# Designing a minibinder for a DM2 domain-containing protein

The target is a DM2 domain-containing protein from seed plants (Spermatophyta).

Target sequence: MSRVFGGCRVLMAAAKAEAASPAPEKMKSGLLKPQSISPALKKFVGVPEISRNEAVKKIWEHIKLNQLQDPANKRQIHCDDKLKSILDGRDKVGMFEISGLLASHFPKRK

Starting binder: EEEEEEEEERERFLDLFENAFYYLEWTLDDERIEEIIRRIRRKLREYLYNGGASPQEIYEAIKADIKEDRNGSNEELVDLFEEAYRAFFRQQQ

Backbone model:
């Protein structure tokens, strides 16, 4: 059924329903939207709200600035005290574990 | 409910690839790599905003872009993004 199933119900944001198929307005809700964050993450990033994407970026800036990559395996990160405070106290994390460990510092999505 | 799960899936997929992008930017200081990253990031952002393609379809498009655009460092790039792709599914096994 191609009747404006989702579009009609969100017509108070109407212009977006006309522009495309199912509206992607939710696409700014988690990863790209600034959200309030845990106190530990707030202390790390220095701002009261941040998107997940920006938080990951801040973490990598910190990793580079403090040379936290394992020289024998650059995909492995040796956490300093600041990173431990936001990555579950882990001494070492794989680069692809960072996003999952950050999730607890953000509000549950809706 | 399925729409919310699809958004979470797209966000997890993008998160893993953004980590790979930042790793490459800090580890492989190469202007060609930066251009590849910009193109791939644009494709991922379009996937995030528009949907329509599966994570597998996006990964295959990225892999094709990498193989098309290089002569020297494509093996490391392909390996890295393959690891990111596998990490996306590892949590489901």
């Amino acid at each position: 059924m191609s009747r404006v199933f989702g579009g009609c119900r969100v017509l108070m944001a109407a212009a977006k329903a006309e522009a495309a198929s199912p509206a992607p307005e939710k696409m700014k809700s988690g990863l790209l939207k600034p959200q309030s964050i845990s106190p530990a993450l707030k202390k790390f990033v220095g701002v009261p709200e941040i998107s997940r994407n920006e938080a990951v970026k801040k973490i990598w800036e910190h990793i580079k600035l403090n040379q936290l990559q394992d020289p024998a395996n650059k995909r492995q990160i040796h956490c300093d005290d600041k990173l431990k405070s936001i990555l579950d106290g882990r001494d070492k994390v794989g680069m692809f574990e960072i996003s999952g460990l950050l999730a607890s510092h953000f509000p549950k999505r809706k | 409910e399925e729409e919310e799960e699809e958004e979470e899936e797209r966000e997890r997929f993008l998160d893993l690839f953004e980590n790979a992008f930042y790793y490459l930017e800090w580890t492989l200081d190469d202007e060609r790599i930066e251009e590849i990253i910009r193109r791939i990031r644009r494709k991922l952002r379009e996937y995030l905003y528009n949907g329509g393609a599966s994570p597998q379809e996006i990964y295959e498009a990225i892999k094709a872009d990498i193989k098309e655009d290089r002569n020297g460092s494509n093996e490391e790039l392909v390996d890295l993004f393959e690891e990111a792709y596998r990490a996306f599914f590892r949590q489901q096994q």

All structures and binding effects here are computational predictions, not experimental measurements.

## Contacts across the helices

How does E11L/Y23W fare? In binder helix 1, E11 hydrogen-bonds to the backbone of target G30 and L31 and forms a salt bridge with R109, while Y23 lies against target W60, K74, R75 and M95. The calculation disfavors this candidate. It cannot be placed reliably on the target, so contacts cannot tell which mutation is responsible.

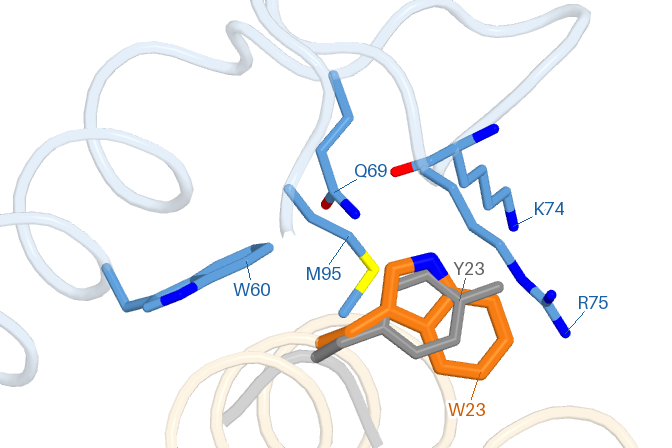
Y23W is overlaid on the parent's pose near target W60, K74, R75 and M95, with the old side chain gray, the new one orange and target residues blue. The close-ups each come from a single predicted structure, whose polar contacts are dashed; the text goes by what most predictions agree on, which may be fewer bonds.

What does L80V do in helix 4, where the leucine touches target R75, M95 and F96? It is predicted to boost binding and becomes the parent, the best design so far. Valine only grazes R75 and F96. Binder E76 gains a salt bridge to target R75, though E11 loses its bridge to R109. The shorter side chain may let helix 4 settle more comfortably.

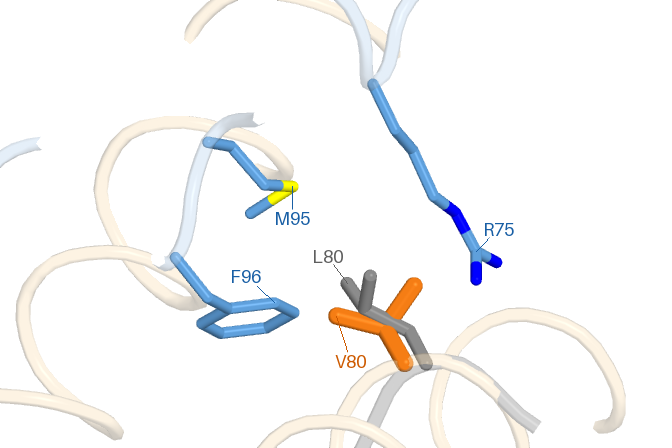
L80V is shown with target R75, M95 and F96.

Does Y49M/E76V/E83Q help? Y49 in helix 2 brushes target K26 and L32; in helix 4, E76 pairs with target R75 and E83 rests on F96. The candidate is inferior by the score. M49 brushes only K26, Q83 still meets F96, and V76 cannot keep the salt bridge. Removing negative charge near R75 is a plausible cost, though no mutation is isolated.

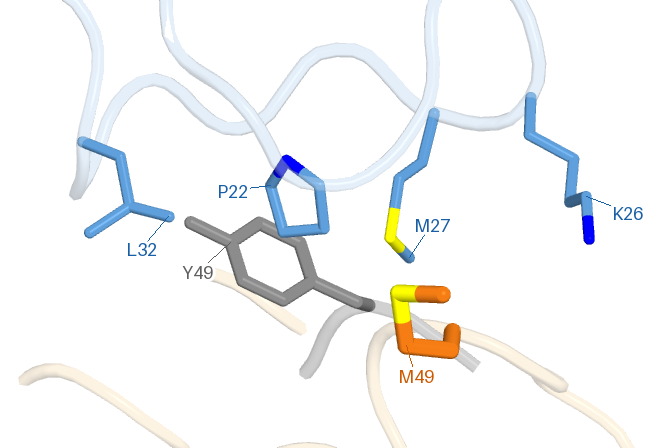
Y49M is shown with target P22, K26, M27 and L32.

## The C-terminal end of helix 1

Can T27N replace a threonine that hydrogen-bonds to target Q69 and touches K74? The mutation is predicted to diminish binding. Asparagine keeps both interactions, so the contacts do not explain the result.

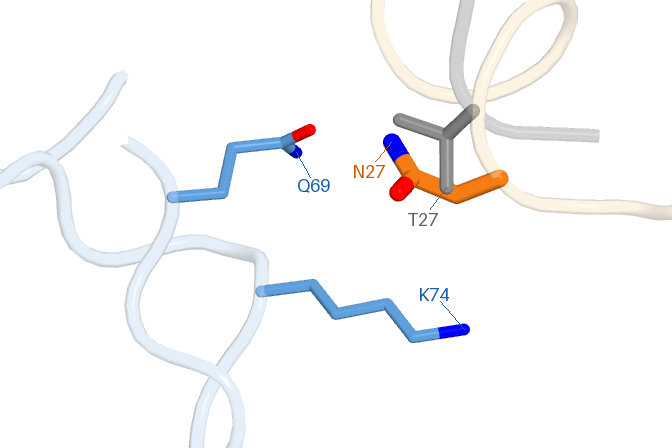
T27N is shown with target Q69 and K74.

Does L28T matter, given that L28 has no steady contact with the target? The calculation disfavors it. Threonine makes none either, although binder D15 now packs against target S99. The cost may lie within the binder, since threonine is less hydrophobic and less suited to helices than leucine.

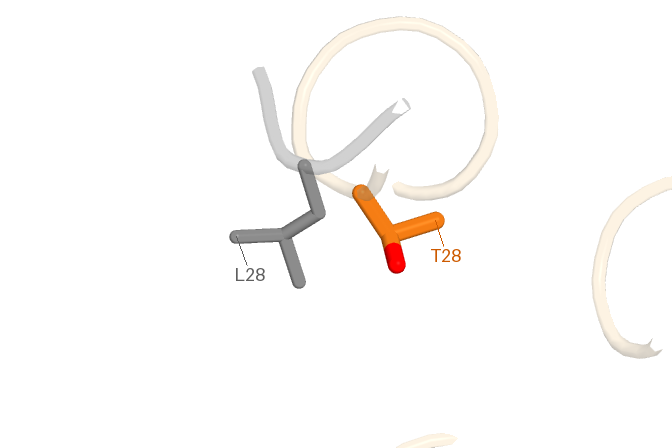
L28T is shown with no target residue close enough to draw.

## Helix 1 and the surfaces beside it

What happens with D15L, midway along helix 1, where aspartate skims target L31, R52, V56 and S99? The candidate is superior by the score and becomes the parent. Leucine packs against these same residues, while binder N19 gains contact with target V56 and a hydrogen bond to the M95 backbone. This partly hydrophobic patch probably suits a nonpolar side chain better than a charge that must shed water.

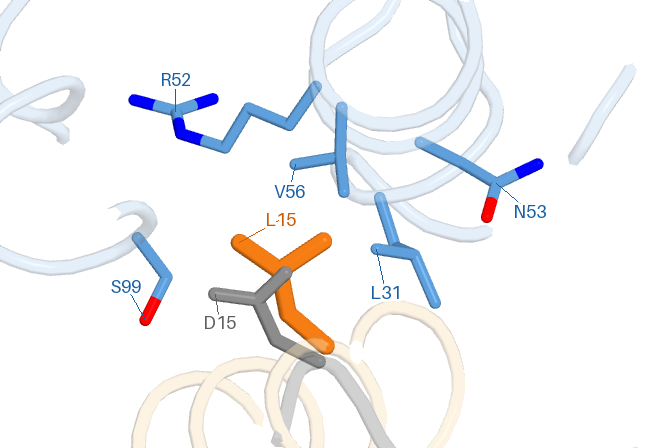
D15L is shown with target L31, R52, N53, V56 and S99.

How about E11S/V80Y? E11 now hydrogen-bonds to target S29 and the G30 backbone, and V80 lightly touches target R75 and F96. Predicted binding falls sharply. S11 bonds to the L31 backbone and Y80 reaches M95 and F96, but binder E76 loses its bridge to target R75, and Y22 its hydrogen bond to N53. Bulk at 80 may displace helix 4, consistent with valine outdoing leucine, but E11S could also be responsible.

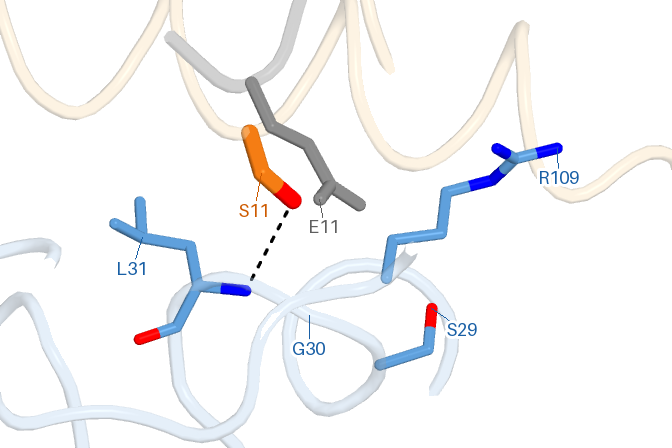
E11S is shown with target S29, G30, L31 and R109.

What follows from W26A/A87Y? W26 in helix 1 lies against target W60, E61 and K64, and A87 in helix 4 touches target F96. The calculation favors the pair, which is carried forward. A26 keeps contact only with K64, Y87 packs against F96, and binder L48 gains target L32 while A20 loses F96. Aromatic packing may offset the lost tryptophan, or that tryptophan may have fitted poorly; the pair cannot separate these possibilities.

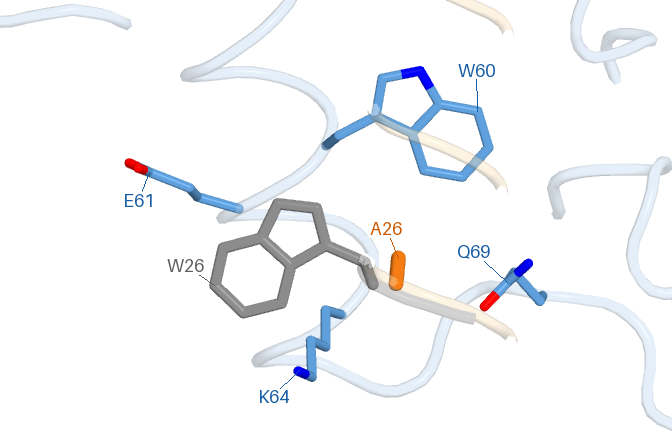
W26A is shown with target W60, E61, K64 and Q69.

Where does E8D/L15W/Y23L lead? Along helix 1, E8 grazes target R109, L15 covers the L31 patch, and Y23 meets target W60, K74, R75 and M95. The candidate is far inferior by the score, and no dependable binding pose emerges. Tryptophan may overfill the site at 15, or leucine may replace the ring at 23 poorly.

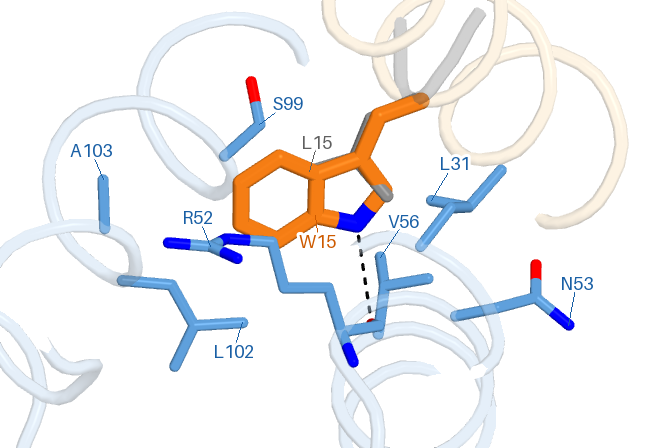
L15W is shown with target L31, R52, N53, V56, S99, L102 and A103.

## The basic patches and the target loop

Does E8R change much, when the glutamate only just reaches target R109? The score is essentially unchanged, and the parent stays. Arginine lies against R109, while binder L48 loses target L32. Tolerance of a charge reversal suggests that position 8 contributes little electrostatically.

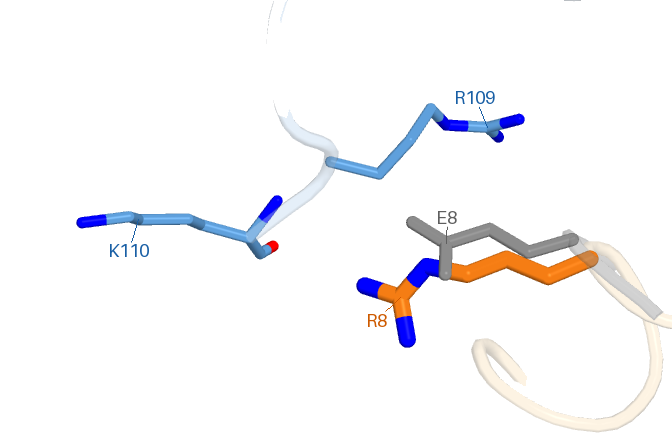
E8R is shown with target R109 and K110.

What comes of E8A/E11K/L15Y? E8 is marginal near target R109, E11 bonds to target S29 and G30 and again pairs with R109, and L15 covers the L31 patch. The calculation strongly disfavors the combination. A8 has no steady contact, and K11 merely touches G30, without the hydrogen bonds or salt bridge. Y15 hydrogen-bonds to R52 but gives up V56 and S99. The lost glutamate at 11 and the bulky ring at 15 are both plausible causes.

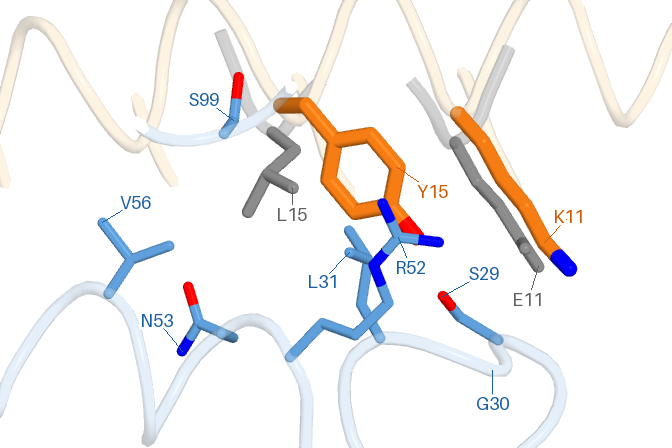
L15Y and E11K are shown with target S29, G30, L31, R52, N53, V56 and S99.

Is E83D different from the longer acid, which rests on target F96? The calculation rates them about equally, so E83 remains. Aspartate keeps F96 and bridges to target R75, and binder V80 packs against R75 and M95. These extra contacts bring no clear predicted gain; either acid seems to serve.

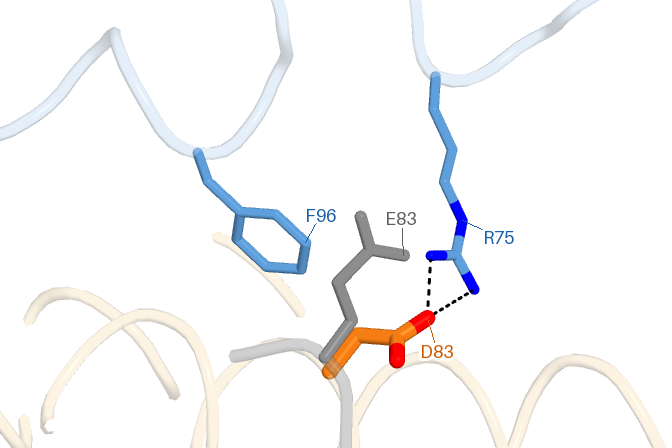
E83D is shown with target R75 and F96.

What is the effect of E11K/N19R/L48A? E11 holds the target's S29–G30 loop and R109. N19 touches target V56 and hydrogen-bonds to W60 and the M95 backbone, and L48 in helix 2 meets target S29 and L32. The candidate is predicted to diminish binding greatly, and its placement is uncertain. Adding positive charge against a basic surface while disrupting hydrogen bonds may explain this, but the individual effects are unknown.

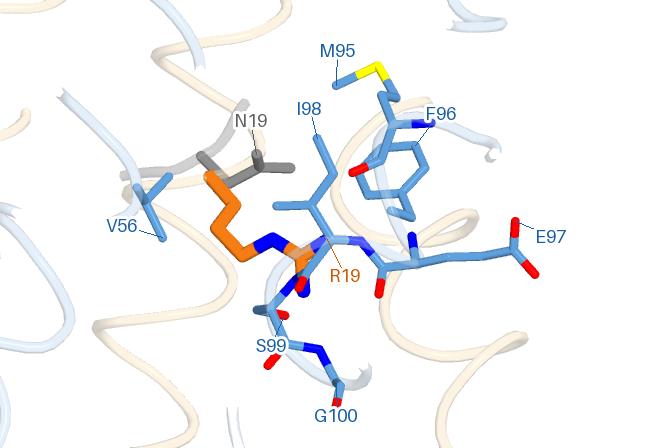
N19R is overlaid on the parent's pose near target V56, M95, F96 and S99.

## The interface margins and helix 1

Can E2R/G51L have an effect, when neither E2 in helix 1 nor G51 in a loop steadily touches the target? The score hardly moves, and the parent is kept. Neither new side chain makes steady contact, which probably explains the indifference.

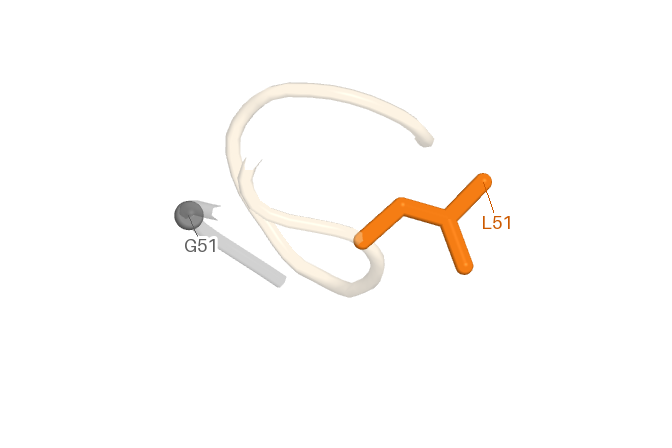
G51L is shown with the parent overlaid on the new pose and no target residue close enough to draw.

How does L16Y/Y22H/E25R compare? In helix 1, L16 brushes target F96 and S99, and E25 brushes K64. Y22 hydrogen-bonds to target N53 and lies against V56, K57 and W60. This candidate is inferior by the score. The pose shifts, and H22 keeps the packing but loses the hydrogen bond, while Y16 and R25 remain marginal. That lost bond, or positive charge near K64, may contribute.

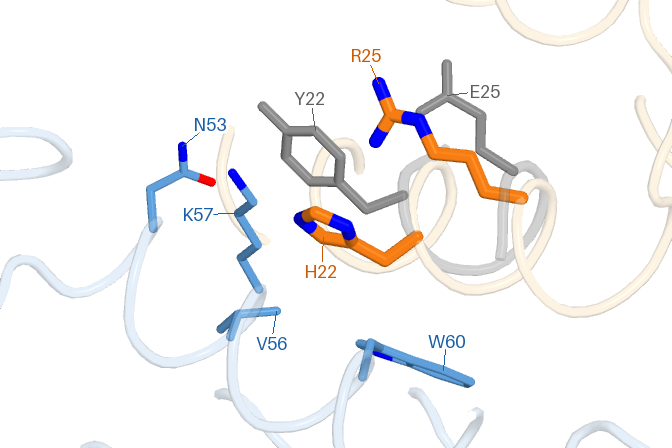
Y22H and E25R are shown near target N53, V56, K57 and W60, with the parent overlaid on the new pose.

What does E7L/E8R/L14Y do early in helix 1? E7 has no steady contact, E8 grazes target R109, and L14 grazes target L31. The combination is predicted to boost binding and is adopted. L7 packs against target K28 and S29, and Y14 against L31 and L32, although binder L15 loses target V56. R8 sits near the like-charged R109. Because E8R alone was neutral, the added packing at 7 and 14 is the likelier benefit.

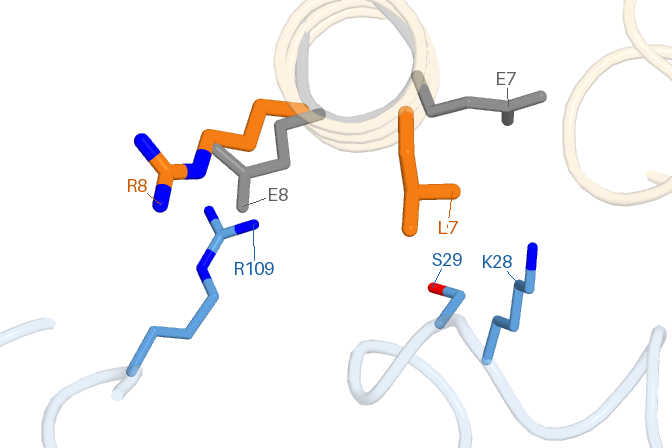
E7L and E8R are shown near target K28, S29 and R109, with the parent overlaid on the new pose.

## The interface as a whole

The best design carries E7L/E8R/L14Y/D15L/W26A/L80V/A87Y. It is far superior to the start by the score, and its interface is predicted with confidence.

Final binder: EEEEEELRERERFYLLFENAFYYLEATLDDERIEEIIRRIRRKLREYLYNGGASPQEIYEAIKADIKEDRNGSNEELVDVFEEAYRYFFRQQQ

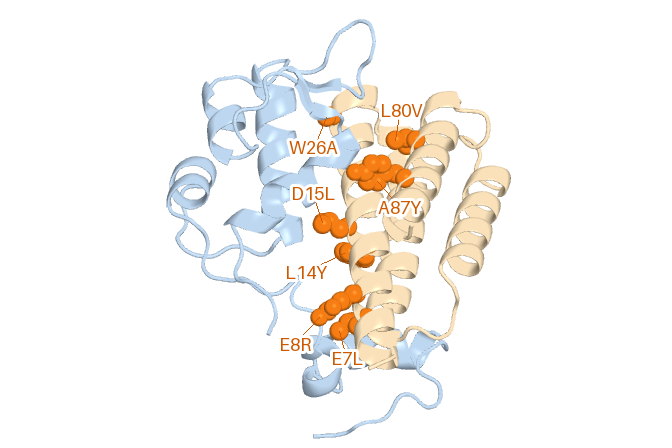
The final complex shows the target in pale blue, the binder in pale orange and side chains that differ from the start as orange spheres.

The predictions favor hydrophobic coverage of the target's K28–L32 stretch, with leucine at binder position 15 and, on joint evidence, leucine at 7 and tyrosine at 14. Binder E11 supplies a hydrogen bond and a salt bridge, while N19, Y22 and Y23 surround target W60. Every candidate altering one of these residues was disfavored, though always alongside other mutations. Threonine is preferred to asparagine at 27, and leucine to threonine at 28.

In helix 4, the predictions favor a compact valine at 80 and acids at 76 and 83 facing target R75. Tyrosine at 87, against target F96, is favored together with alanine at 26. They caution, less directly, against large aromatics at 15 or 80 and positive charges at 11 or 19.